Interviewer: How does an antibody grip a helical surface that mixes acidic side chains, neutral amides and hydrophobic patches? That is the problem posed by this site on a bacterial NIPSNAP domain-containing protein.

The target sequence is: MITYIELWKAKSTWNDLSKEERENYTNGLGPAIQKLLDNGVQIISWGANDTATVKKVGYDYFAVWSFPSEDAAREFEKMVESVGWHNYFDQVNASGMTTSPQEVIGQMIQAEALAV

The starting antibody Fv, numbered sequentially along each chain, is: VH: EVQLVESGAEVKKPGASVKVSCKASGYTFTLYIMHWVRQAPGQRLEWMGWIIVFAGKTKYSQKFQDRVTITRDTSASTAYMELSSLRSEDTAIYYCARDNYIVLSASEEGLNLQIAYWGQGTLVTVSS VL: QSALTQPASVSGSPGQSITISCTGTSSDIGGHNDVSWFQQHPGKAPKLMLYDVSERPSGVSSRFSGSKSGNTASLTISGLQAEDEADYYCSSGTDGATVVFGGGTKLTVL

The predicted pose of the binder on its target:
Amino acid sequence: MITYIELWKAKSTWNDLSKEERENYTNGLGPAIQKLLDNGVQIISWGANDTATVKKVGYDYFAVWSFPSEDAAREFEKMVESVGWHNYFDQVNASGMTTSPQEVIGQMIQAEALAV
Amino acid sequence: EVQLVESGAEVKKPGASVKVSCKASGYTFTLYIMHWVRQAPGQRLEWMGWIIVFAGKTKYSQKFQDRVTITRDTSASTAYMELSSLRSEDTAIYYCARDNYIVLSASEEGLNLQIAYWGQGTLVTVSS
Amino acid sequence: QSALTQPASVSGSPGQSITISCTGTSSDIGGHNDVSWFQQHPGKAPKLMLYDVSERPSGVSSRFSGSKSGNTASLTISGLQAEDEADYYCSSGTDGATVVFGGGTKLTVL
């Protein structure tokens, strides 16, 4: 299982579209999303980033996904490119193997022991 | 797995109303459109309308628009179809059916409708 | 007329191919690619066999294929089998974001 986080912000190319054009683009994403869900991808959450959040990122929206494999995540990235998403949105991603708090803390402790 | 389970058969008198329920499971209810389709005995399928579940926005067949109301309860993952002023020709099996198209806005523009998963059907009999 | 036009019946022998037509207008089949085909056995709910003119859902045999030309969509069933005997309906999206069904075709396998 791969946890995948998207963070994005609209470009002027998005803001300059009409409301109707933005609606048409977003409804056009449905087939791509259905294909992901059919292949075992899960939507964990989507939302708008709260402006009051301490140490907030410089992006307006987030999505969290679960992928059954790294190959699924790479196919997802190809699909995002193919639908022209990056023409409209500036985006950064974070992703990796879903583990546990104990695994993550253990890695942090080991990195401290190896710090130069 | 996608499952749609409809309420039980109804017997109604002319002039009454009927409300059929459709309980959805096995998928995210609010991502999709739900259709209602009926079939009178020995007759063709008739599309009655759809609902964009997350928004509660509906579209109805011109034939039924004055008598049909489609609603949903998102907390119960249940869609409803109510048909008023019933007549004998309204005797039919009423199906709910989920579209495969994921709807991310309430816009009707660019919808690509694919009626994919069907309930078992609800027989409504209208007799005097 | 709001219904799509299908032949009332077609028949074929096991192993043959048959084609069922579905004719509409520029406001439905002619202008839209959300054209579907449904199989319905007696006493059962319809089953989606094709969508988007020619796409097969998972689990539907490759013996079922679809096409569209102008205002007419076609369902072709190759290698007919006894279990293919059923009613077949087409549907299309419309300019008004509604759905219209065809009148249905009874397929008999002899």
């Amino acid at each position: 299982m791969i946890t995948y986080i998207e963070l994005w912000k609209a470009k002027s190319t998005w803001n300059d579209l009409s409301k109707e054009e933005r609606e048409n683009y977003t409804n056009g994403l449905g087939p791509a999303i259905q294909k992901l869900l059919d292949n075992g991808v899960q939507i964990i959450s989507w939302g708008a980033n709260d402006t009051a959040t301490v140490k907030k990122v410089g992006y307006d929206y987030f999505a969290v996904w679960s992928f059954p494999s790294e190959d699924a995540a790479r196919e997802f990235e190809k699909m995002v490119e193919s639908v022209g998403w990056h023409n409209y949105f500036d985006q950064v991603n974070a992703s990796g193997m879903t583990t546990s708090p104990q695994e993550v803390i253990g890695q942090m402790i080991q990195a401290e022991a190896l710090a130069v | 797995e996608v499952q749609l389970v409809e309420s039980g058969a109804e017997v109604k008198k002319p002039g009454a109303s009927v409300k059929v329920s459709c309980k959805a499971s096995g998928y995210t209810f609010t991502l999709y459109i739900m259709h209602w389709v009926r079939q009178a005995p020995g007759q063709r399928l008739e599309w009655m309308g759809w609902i964009i579940v997350f928004a509660g926005k509906t579209k109805y067949s011109q034939k039924f628009q004055d008598r049909v109301t489609i609603t949903r309860d998102t907390s119960a993952s249940t869609a409803y179809m109510e048909l008023s002023s019933l007549r004998s020709e309204d005797t039919a099996i009423y199906y709910c059916a989920r579209d495969n198209y994921i709807v991310l806005s309430a816009s009707e523009e660019g919808l690509n409708l694919q009626i994919a998963y069907w309930g078992q059907g609800t027989l409504v009999t209208v007799s005097s | 007329q709001s219904a799509l036009t299908q032949p009332a019946s077609v028949s074929g022998s096991p192993g043959q191919s048959i084609t069922i037509s579905c004719t509409g207008t520029s406001s439905d089949i002619g202008g839209h690619n959300d054209v579907s085909w449904f199989q319905q056995h007696p006493g059962k709910a319809p089953k989606l066999m094709l969508y988007d003119v020619s796409e097969r859902p998972s689990g539907v045999s490759s013996r079922f294929s679809g096409s569209k030309s102008g205002n007419t969509a076609s369902l072709t069933i190759s290698g007919l089998q006894a279990e293919d005997e059923a009613d077949y309906y087409c549907s299309s999206g419309t300019d008004g974001a509604t759905v219209v069904f065809g009148g249905g075709t009874k397929l008999t396998v002899l």

Designer: Every structure and outcome here comes from computation, and no affinity has been measured. At the start, heavy-chain CDR-H3 lies along the target's helical stretch from E20 to Q34, while CDR-H1 reaches Q34 and the strand residue I43.

Interviewer: The first trial is heavy-chain Y32→D, in CDR-H1. The tyrosine packs against target Q34 and hydrogen-bonds to it. What happens?

Designer: Predicted binding is stronger, and this becomes the parent sequence. D32 only grazes Q34, but heavy-chain Y101 now packs there, and heavy-chain I102 trades its Q34 packing for a backbone hydrogen bond. Heavy-chain S107 also gains a hydrogen bond to target E23. Removing the ring may let CDR-H3 settle against the helix.

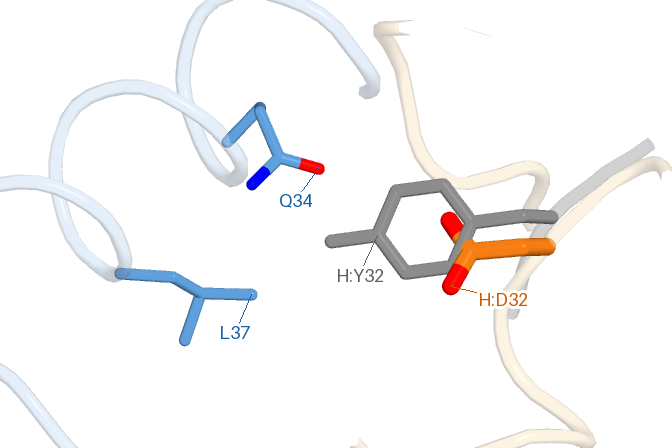
Heavy-chain Y32→D near target Q34 and L37, with the old side chain gray, the new one orange and target residues blue. Only one of the repeated predictions is pictured each time, with dashes for its possible hydrogen bonds; the text goes by what most predictions agree on, which may be fewer bonds.

Interviewer: Next come heavy-chain Y101→W and L111→H, both in CDR-H3. Y101 rests on target P31 and Q34, while L111 brushes N27.

Designer: The pair is expected to reduce affinity sharply, so it is dropped. No reliable pose emerges, leaving no new contacts to read. The larger ring or the more polar histidine could disturb the loop, but I cannot separate them.

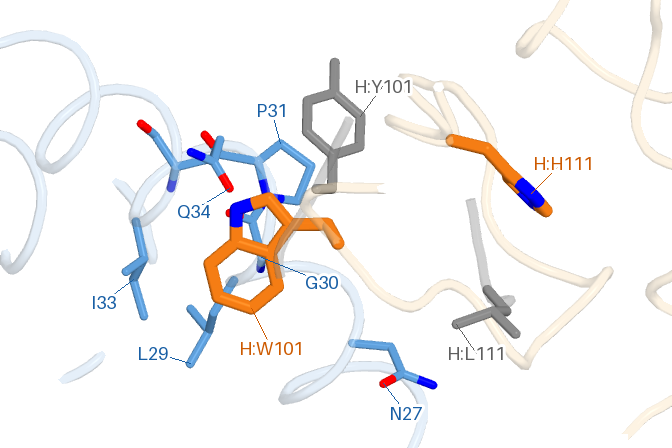
Heavy-chain Y101→W and L111→H, overlaid on the parent's pose, with target N27, P31 and Q34.

Interviewer: What about heavy-chain Q114→N? That CDR-H3 glutamine has no consistent contact with the target.

Designer: Predicted binding is weaker and the placement becomes uncertain, so Q114 stays. Contacts do not explain this. Perhaps the longer amide helps support the loop.

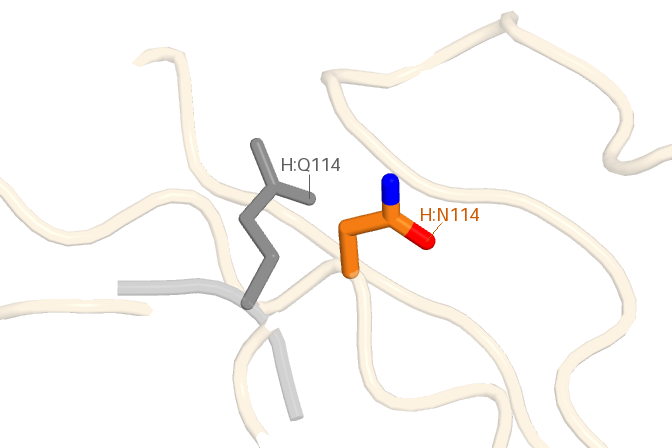
Heavy-chain Q114→N, overlaid on the parent's pose, with no target residue close enough to show.

Interviewer: Heavy-chain Y101→S puts a small hydroxyl side chain where the ring meets target P31 and Q34. How does it fare?

Designer: It is expected to reduce affinity, and tyrosine is retained. The pose is unreliable, but serine plausibly cannot replace the broad face that an aromatic ring offers a proline.

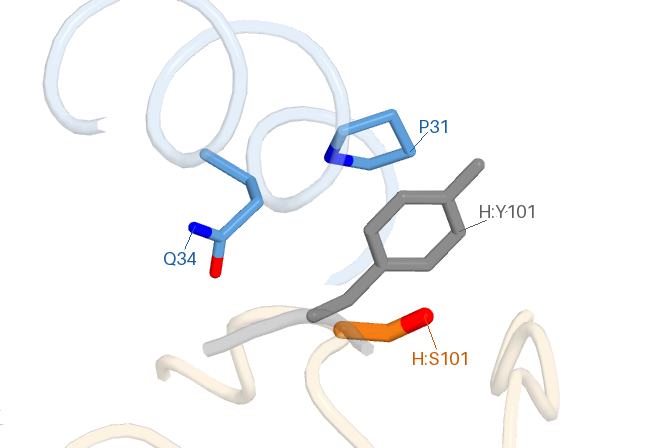
Heavy-chain Y101→S beside target P31 and Q34.

Interviewer: Now take heavy-chain I102→L with S105→H. I102 packs against target G30 and I33, with its backbone bonded to Q34. S105 hydrogen-bonds to N27.

Designer: Predicted binding is much weaker, with no dependable pose, and neither is kept. Leucine branches differently from isoleucine, and histidine is far bulkier than serine. Either might spoil a close fit against the helix.

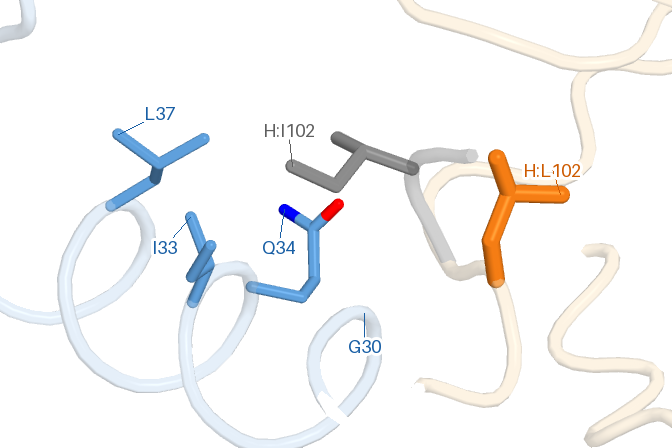
Heavy-chain I102→L, overlaid on the parent's pose, near target G30, I33, Q34 and L37.

Interviewer: In CDR-H1, heavy-chain L31 makes only glancing contact with target I43 in the parent sequence. What does L31→Y do?

Designer: That substitution is expected to enhance affinity, and it carries forward. Y31 packs against I43, and heavy-chain I102 regains its packing on Q34. The longer, flat side chain probably covers hydrophobic surface that leucine struggles to reach.

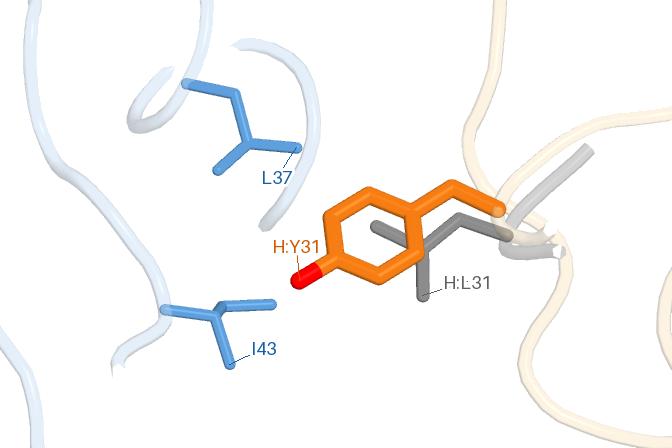
Heavy-chain L31→Y beside target L37 and I43.

Interviewer: The next trial combines heavy-chain N100→G, I102→S and N112→W. N100 skims target Q34 and N112 skims P31. I102 lies against G30, I33 and Q34, keeping its backbone bond.

Designer: Predicted binding is far weaker, and the parent sequence stands. The model cannot place this variant with confidence. Losing isoleucine's hydrophobic bulk is a reasonable suspect, though glycine could loosen the loop and tryptophan could crowd it.

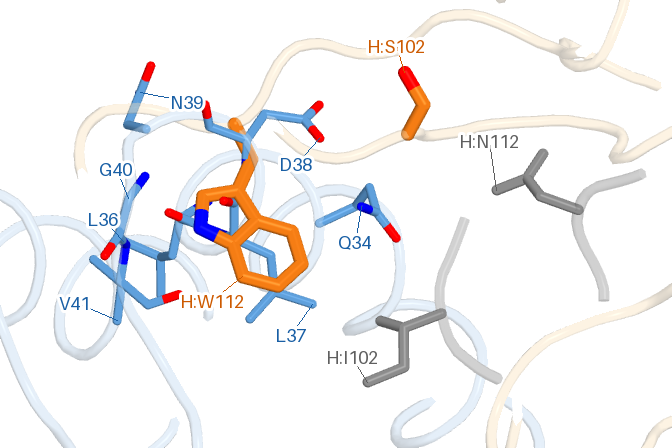
Heavy-chain I102→S and N112→W, overlaid on the parent's pose, near target Q34, L36, L37 and D38.

Interviewer: What about heavy-chain S105→A with A106→P? S105 hydrogen-bonds to target N27, and A106 makes no lasting contact.

Designer: Together they are expected to enhance affinity, so both join the parent sequence. A105 packs on target T26 and bonds to N27 through its backbone. Heavy-chain L111 now packs on N27, although heavy-chain L104 loses target L29. P106 makes no steady contact but may stiffen the loop, while alanine's methyl may suit T26. Neither can take the credit alone.

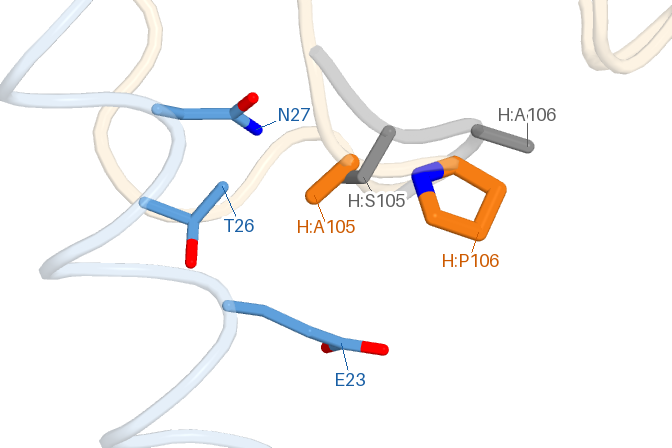
Heavy-chain S105→A and A106→P near target E23, T26 and N27.

Interviewer: Heavy-chain A105→G then removes the methyl from the residue that touches target T26 and N27. What follows?

Designer: Predicted binding becomes much weaker, and no trustworthy pose remains. Alanine stays. Glycine could still make a backbone hydrogen bond, so the likely costs are lost packing and added flexibility.

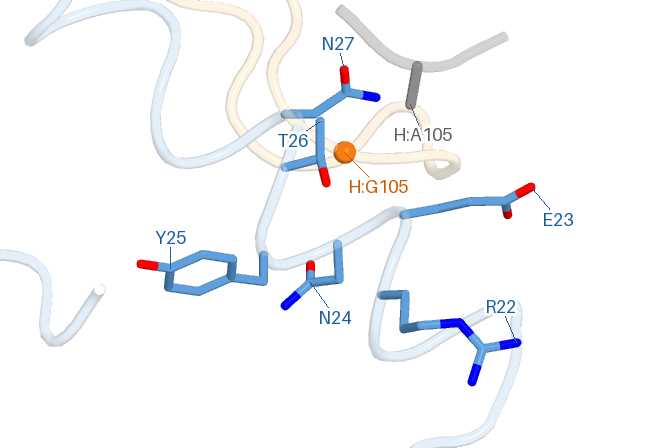
Heavy-chain A105→G, overlaid on the parent's pose, near target E23, T26 and N27.

Interviewer: Next are heavy-chain D32→H and E109→N, with light-chain D95→S. D32 grazes target Q34, and D95 has no stable contact. E109 packs on E20, E23 and N24 and bonds to N27 through its backbone, with its charge close to E20.

Designer: Predicted binding is stronger, and all three are adopted. N109 keeps the backbone bond and hydrogen-bonds to E23. H32 still only grazes Q34, and S95 makes no steady contact. Replacing an acid with a neutral hydrogen-bond donor beside two target glutamates is the likeliest explanation, though this trial does not isolate it.

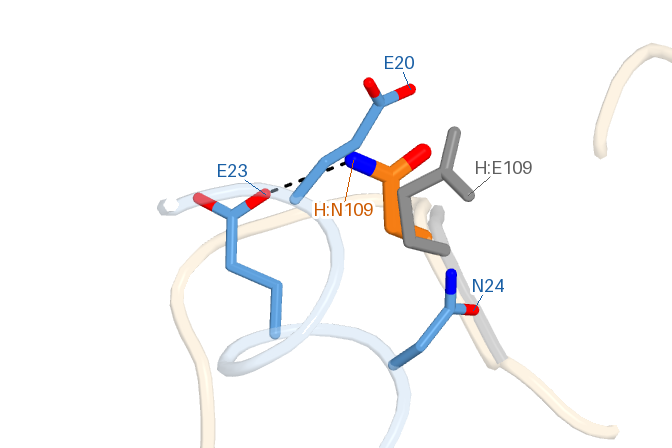
Heavy-chain E109→N beside target E20, E23 and N24.

Interviewer: Light-chain P57→F changes a CDR-L2 proline with no regular target contact. Does it matter?

Designer: Predicted binding is essentially unchanged, so proline stays. The phenylalanine finds no partner on the target, and its hydrophobic surface apparently goes unused.

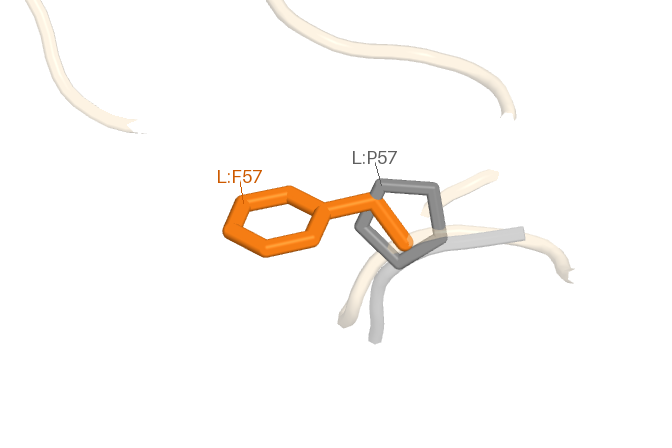
Light-chain P57→F, with no target residue close enough to show.

Interviewer: And heavy-chain G56→D, at a CDR-H2 glycine that also lacks steady contact?

Designer: Expected affinity stays about level, and the substitution is not kept. The aspartate does not engage the target, and its charge is probably too distant to matter.

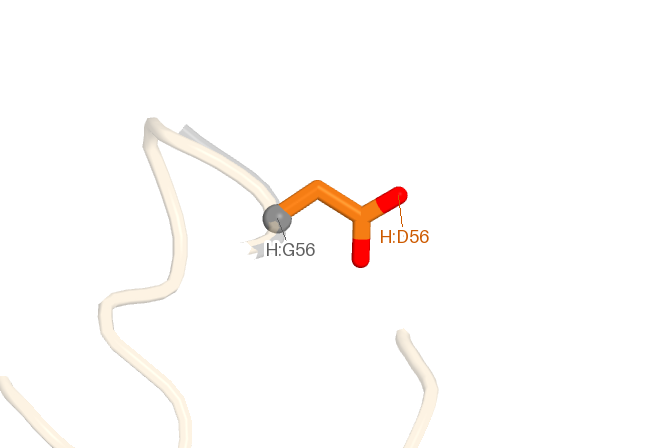
Heavy-chain G56→D, with no target residue within drawing range.

Interviewer: Light-chain G96→D places an acid in CDR-L3, where the glycine has no persistent contact. What is the result?

Designer: There is little difference in predicted binding, and the parent sequence is unchanged. D96 also stays clear of the target, consistent with an interface carried by heavy-chain loops.

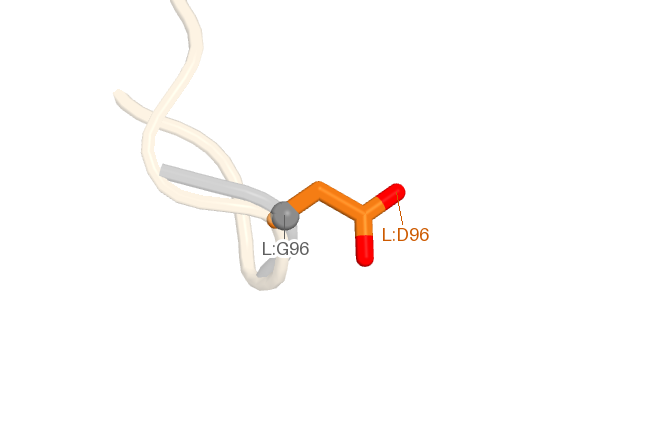
Light-chain G96→D, with no target residue nearby to draw.

Interviewer: Heavy-chain S107 packs against target E23 and hydrogen-bonds to it, while its backbone bonds to N27. How does S107→Q compare?

Designer: It is expected to reduce affinity greatly, so serine remains. Q107 keeps the packing and the backbone bond but loses the hydrogen bond to E23. Heavy-chain A105 also loses T26, and heavy-chain L111 loses N27. Glutamine can donate hydrogen bonds, but it seems too long here and may displace its neighbors.

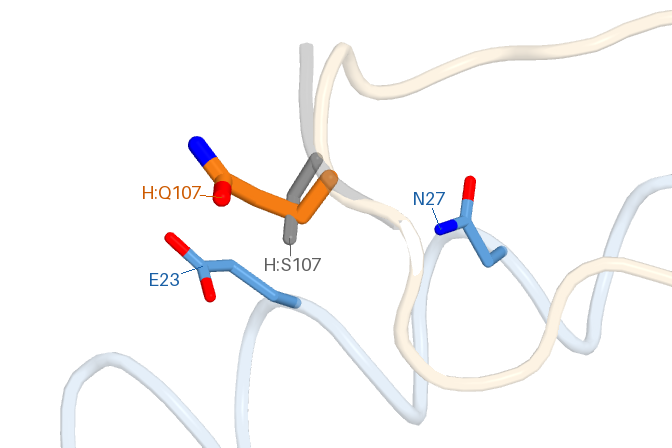
Heavy-chain S107→Q beside target E23 and N27.

Interviewer: Consider heavy-chain Y101→E, I102→S and A105→T together. Y101 covers target P31 and Q34, I102 meets G30, I33 and Q34, and A105 touches T26 and N27.

Designer: Far weaker binding is predicted, without a credible pose, and the set is discarded. Three packing residues become more polar at once, which probably strips away much of the hydrophobic contact. Their individual shares are unknown.

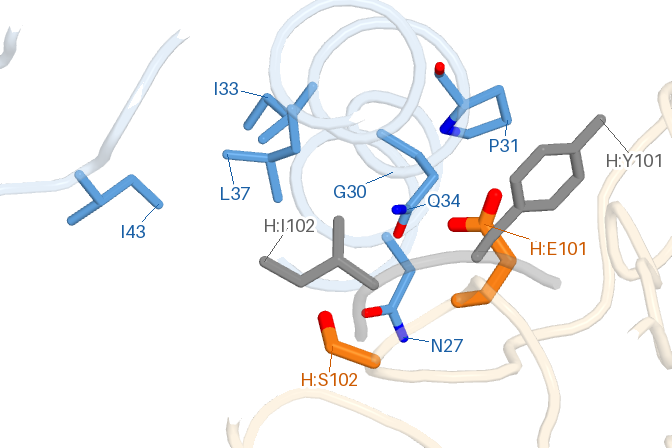
Heavy-chain I102→S and Y101→E, overlaid on the parent's pose, near target G30, P31, I33 and Q34.

Interviewer: What about heavy-chain Y101→W with N109→E? The tyrosine sits on target P31 and Q34, and the asparagine bonds to E23 and, through its backbone, N27.

Designer: Predicted binding is weaker, so neither carries forward. W101 keeps P31 and Q34 and reaches target K35, which gains a salt bridge to light-chain D52. Heavy-chain A105 and N112 gain packing on E23 and P31, respectively, but heavy-chain Y31 loses I43. E109 packs on E23 and N24 and keeps its backbone bond, yet loses the E23 hydrogen bond and brings negative charge near E20. Repulsion may outweigh the added contacts, though tryptophan could share the blame.

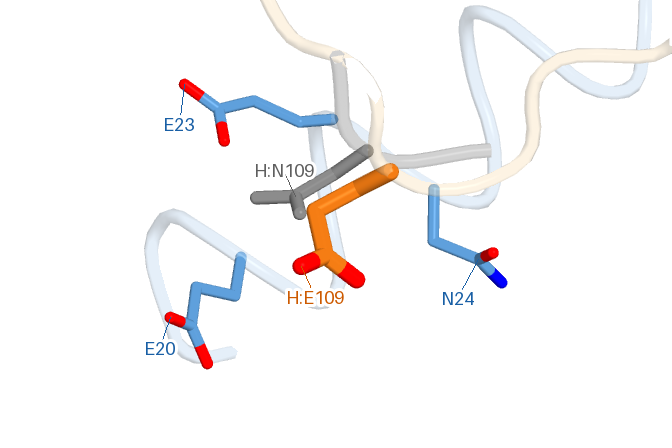
Heavy-chain N109→E beside target E20, E23 and N24.

Interviewer: Heavy-chain N109→D, on its own, changes that same amide bonded to target E23 and N27. What happens?

Designer: It is expected to reduce affinity severely, and asparagine stays. D109 keeps the backbone bond and packs on N24, but loses the E23 hydrogen bond and lies close to both E20 and E23. Because the two side chains are nearly the same shape, this points to charge repulsion and the lost donor.

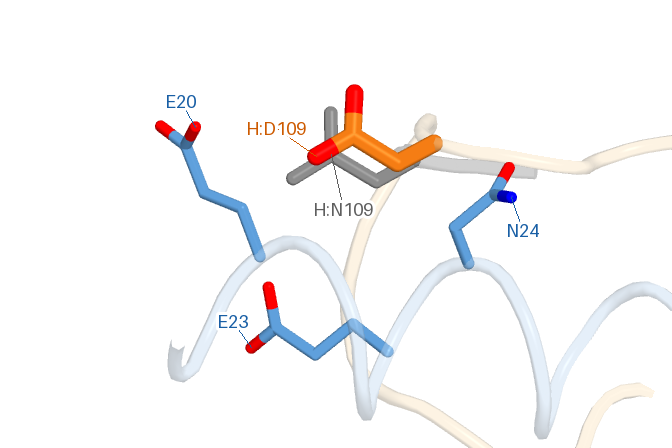
Heavy-chain N109→D beside target E20, E23 and N24.

Interviewer: Which design comes out best overall?

Designer: The parent sequence carrying heavy-chain L31→Y, Y32→H, S105→A, A106→P and E109→N, plus light-chain D95→S. Its predicted binding is much stronger than the starting design's, and its interface is modelled with confidence.

Its sequence is: VH: EVQLVESGAEVKKPGASVKVSCKASGYTFTYHIMHWVRQAPGQRLEWMGWIIVFAGKTKYSQKFQDRVTITRDTSASTAYMELSSLRSEDTAIYYCARDNYIVLAPSENGLNLQIAYWGQGTLVTVSS VL: QSALTQPASVSGSPGQSITISCTGTSSDIGGHNDVSWFQQHPGKAPKLMLYDVSERPSGVSSRFSGSKSGNTASLTISGLQAEDEADYYCSSGTSGATVVFGGGTKLTVL

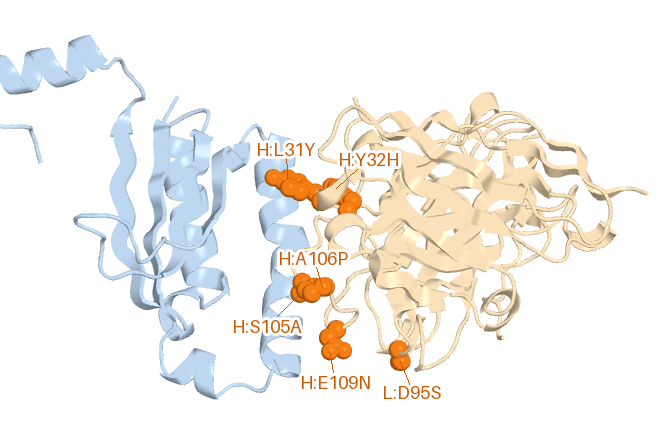
The whole final complex, with the target pale blue, the binder pale orange and side chains that differ from the start as orange spheres.

Interviewer: So what does this target want from a binder?

Designer: The predictions favor hydrophobic packing at one end of the site. Heavy-chain Y31 covers target L37 and I43, heavy-chain Y101 offers a ring to P31 and Q34, and heavy-chain I102 fits against G30, I33 and Q34.

At the other end, they favor compact, neutral residues. Heavy-chain A105 sets a methyl against target T26, while heavy-chain S107 and N109 hydrogen-bond to E23. All three bond to target N27 through their backbones, heavy-chain L111 packs on it, and the backbone of heavy-chain G110 bonds to target N24.

They argue against an acid at heavy-chain 109, a long side chain such as glutamine at 107, glycine at 105, and giving up the ring at 101. Changes to heavy-chain I102 fare poorly, though they appear only in combinations. Substitutions away from the interface mostly offer little, but heavy-chain Q114 suggests that even a CDR-H3 residue without target contacts can be worth preserving.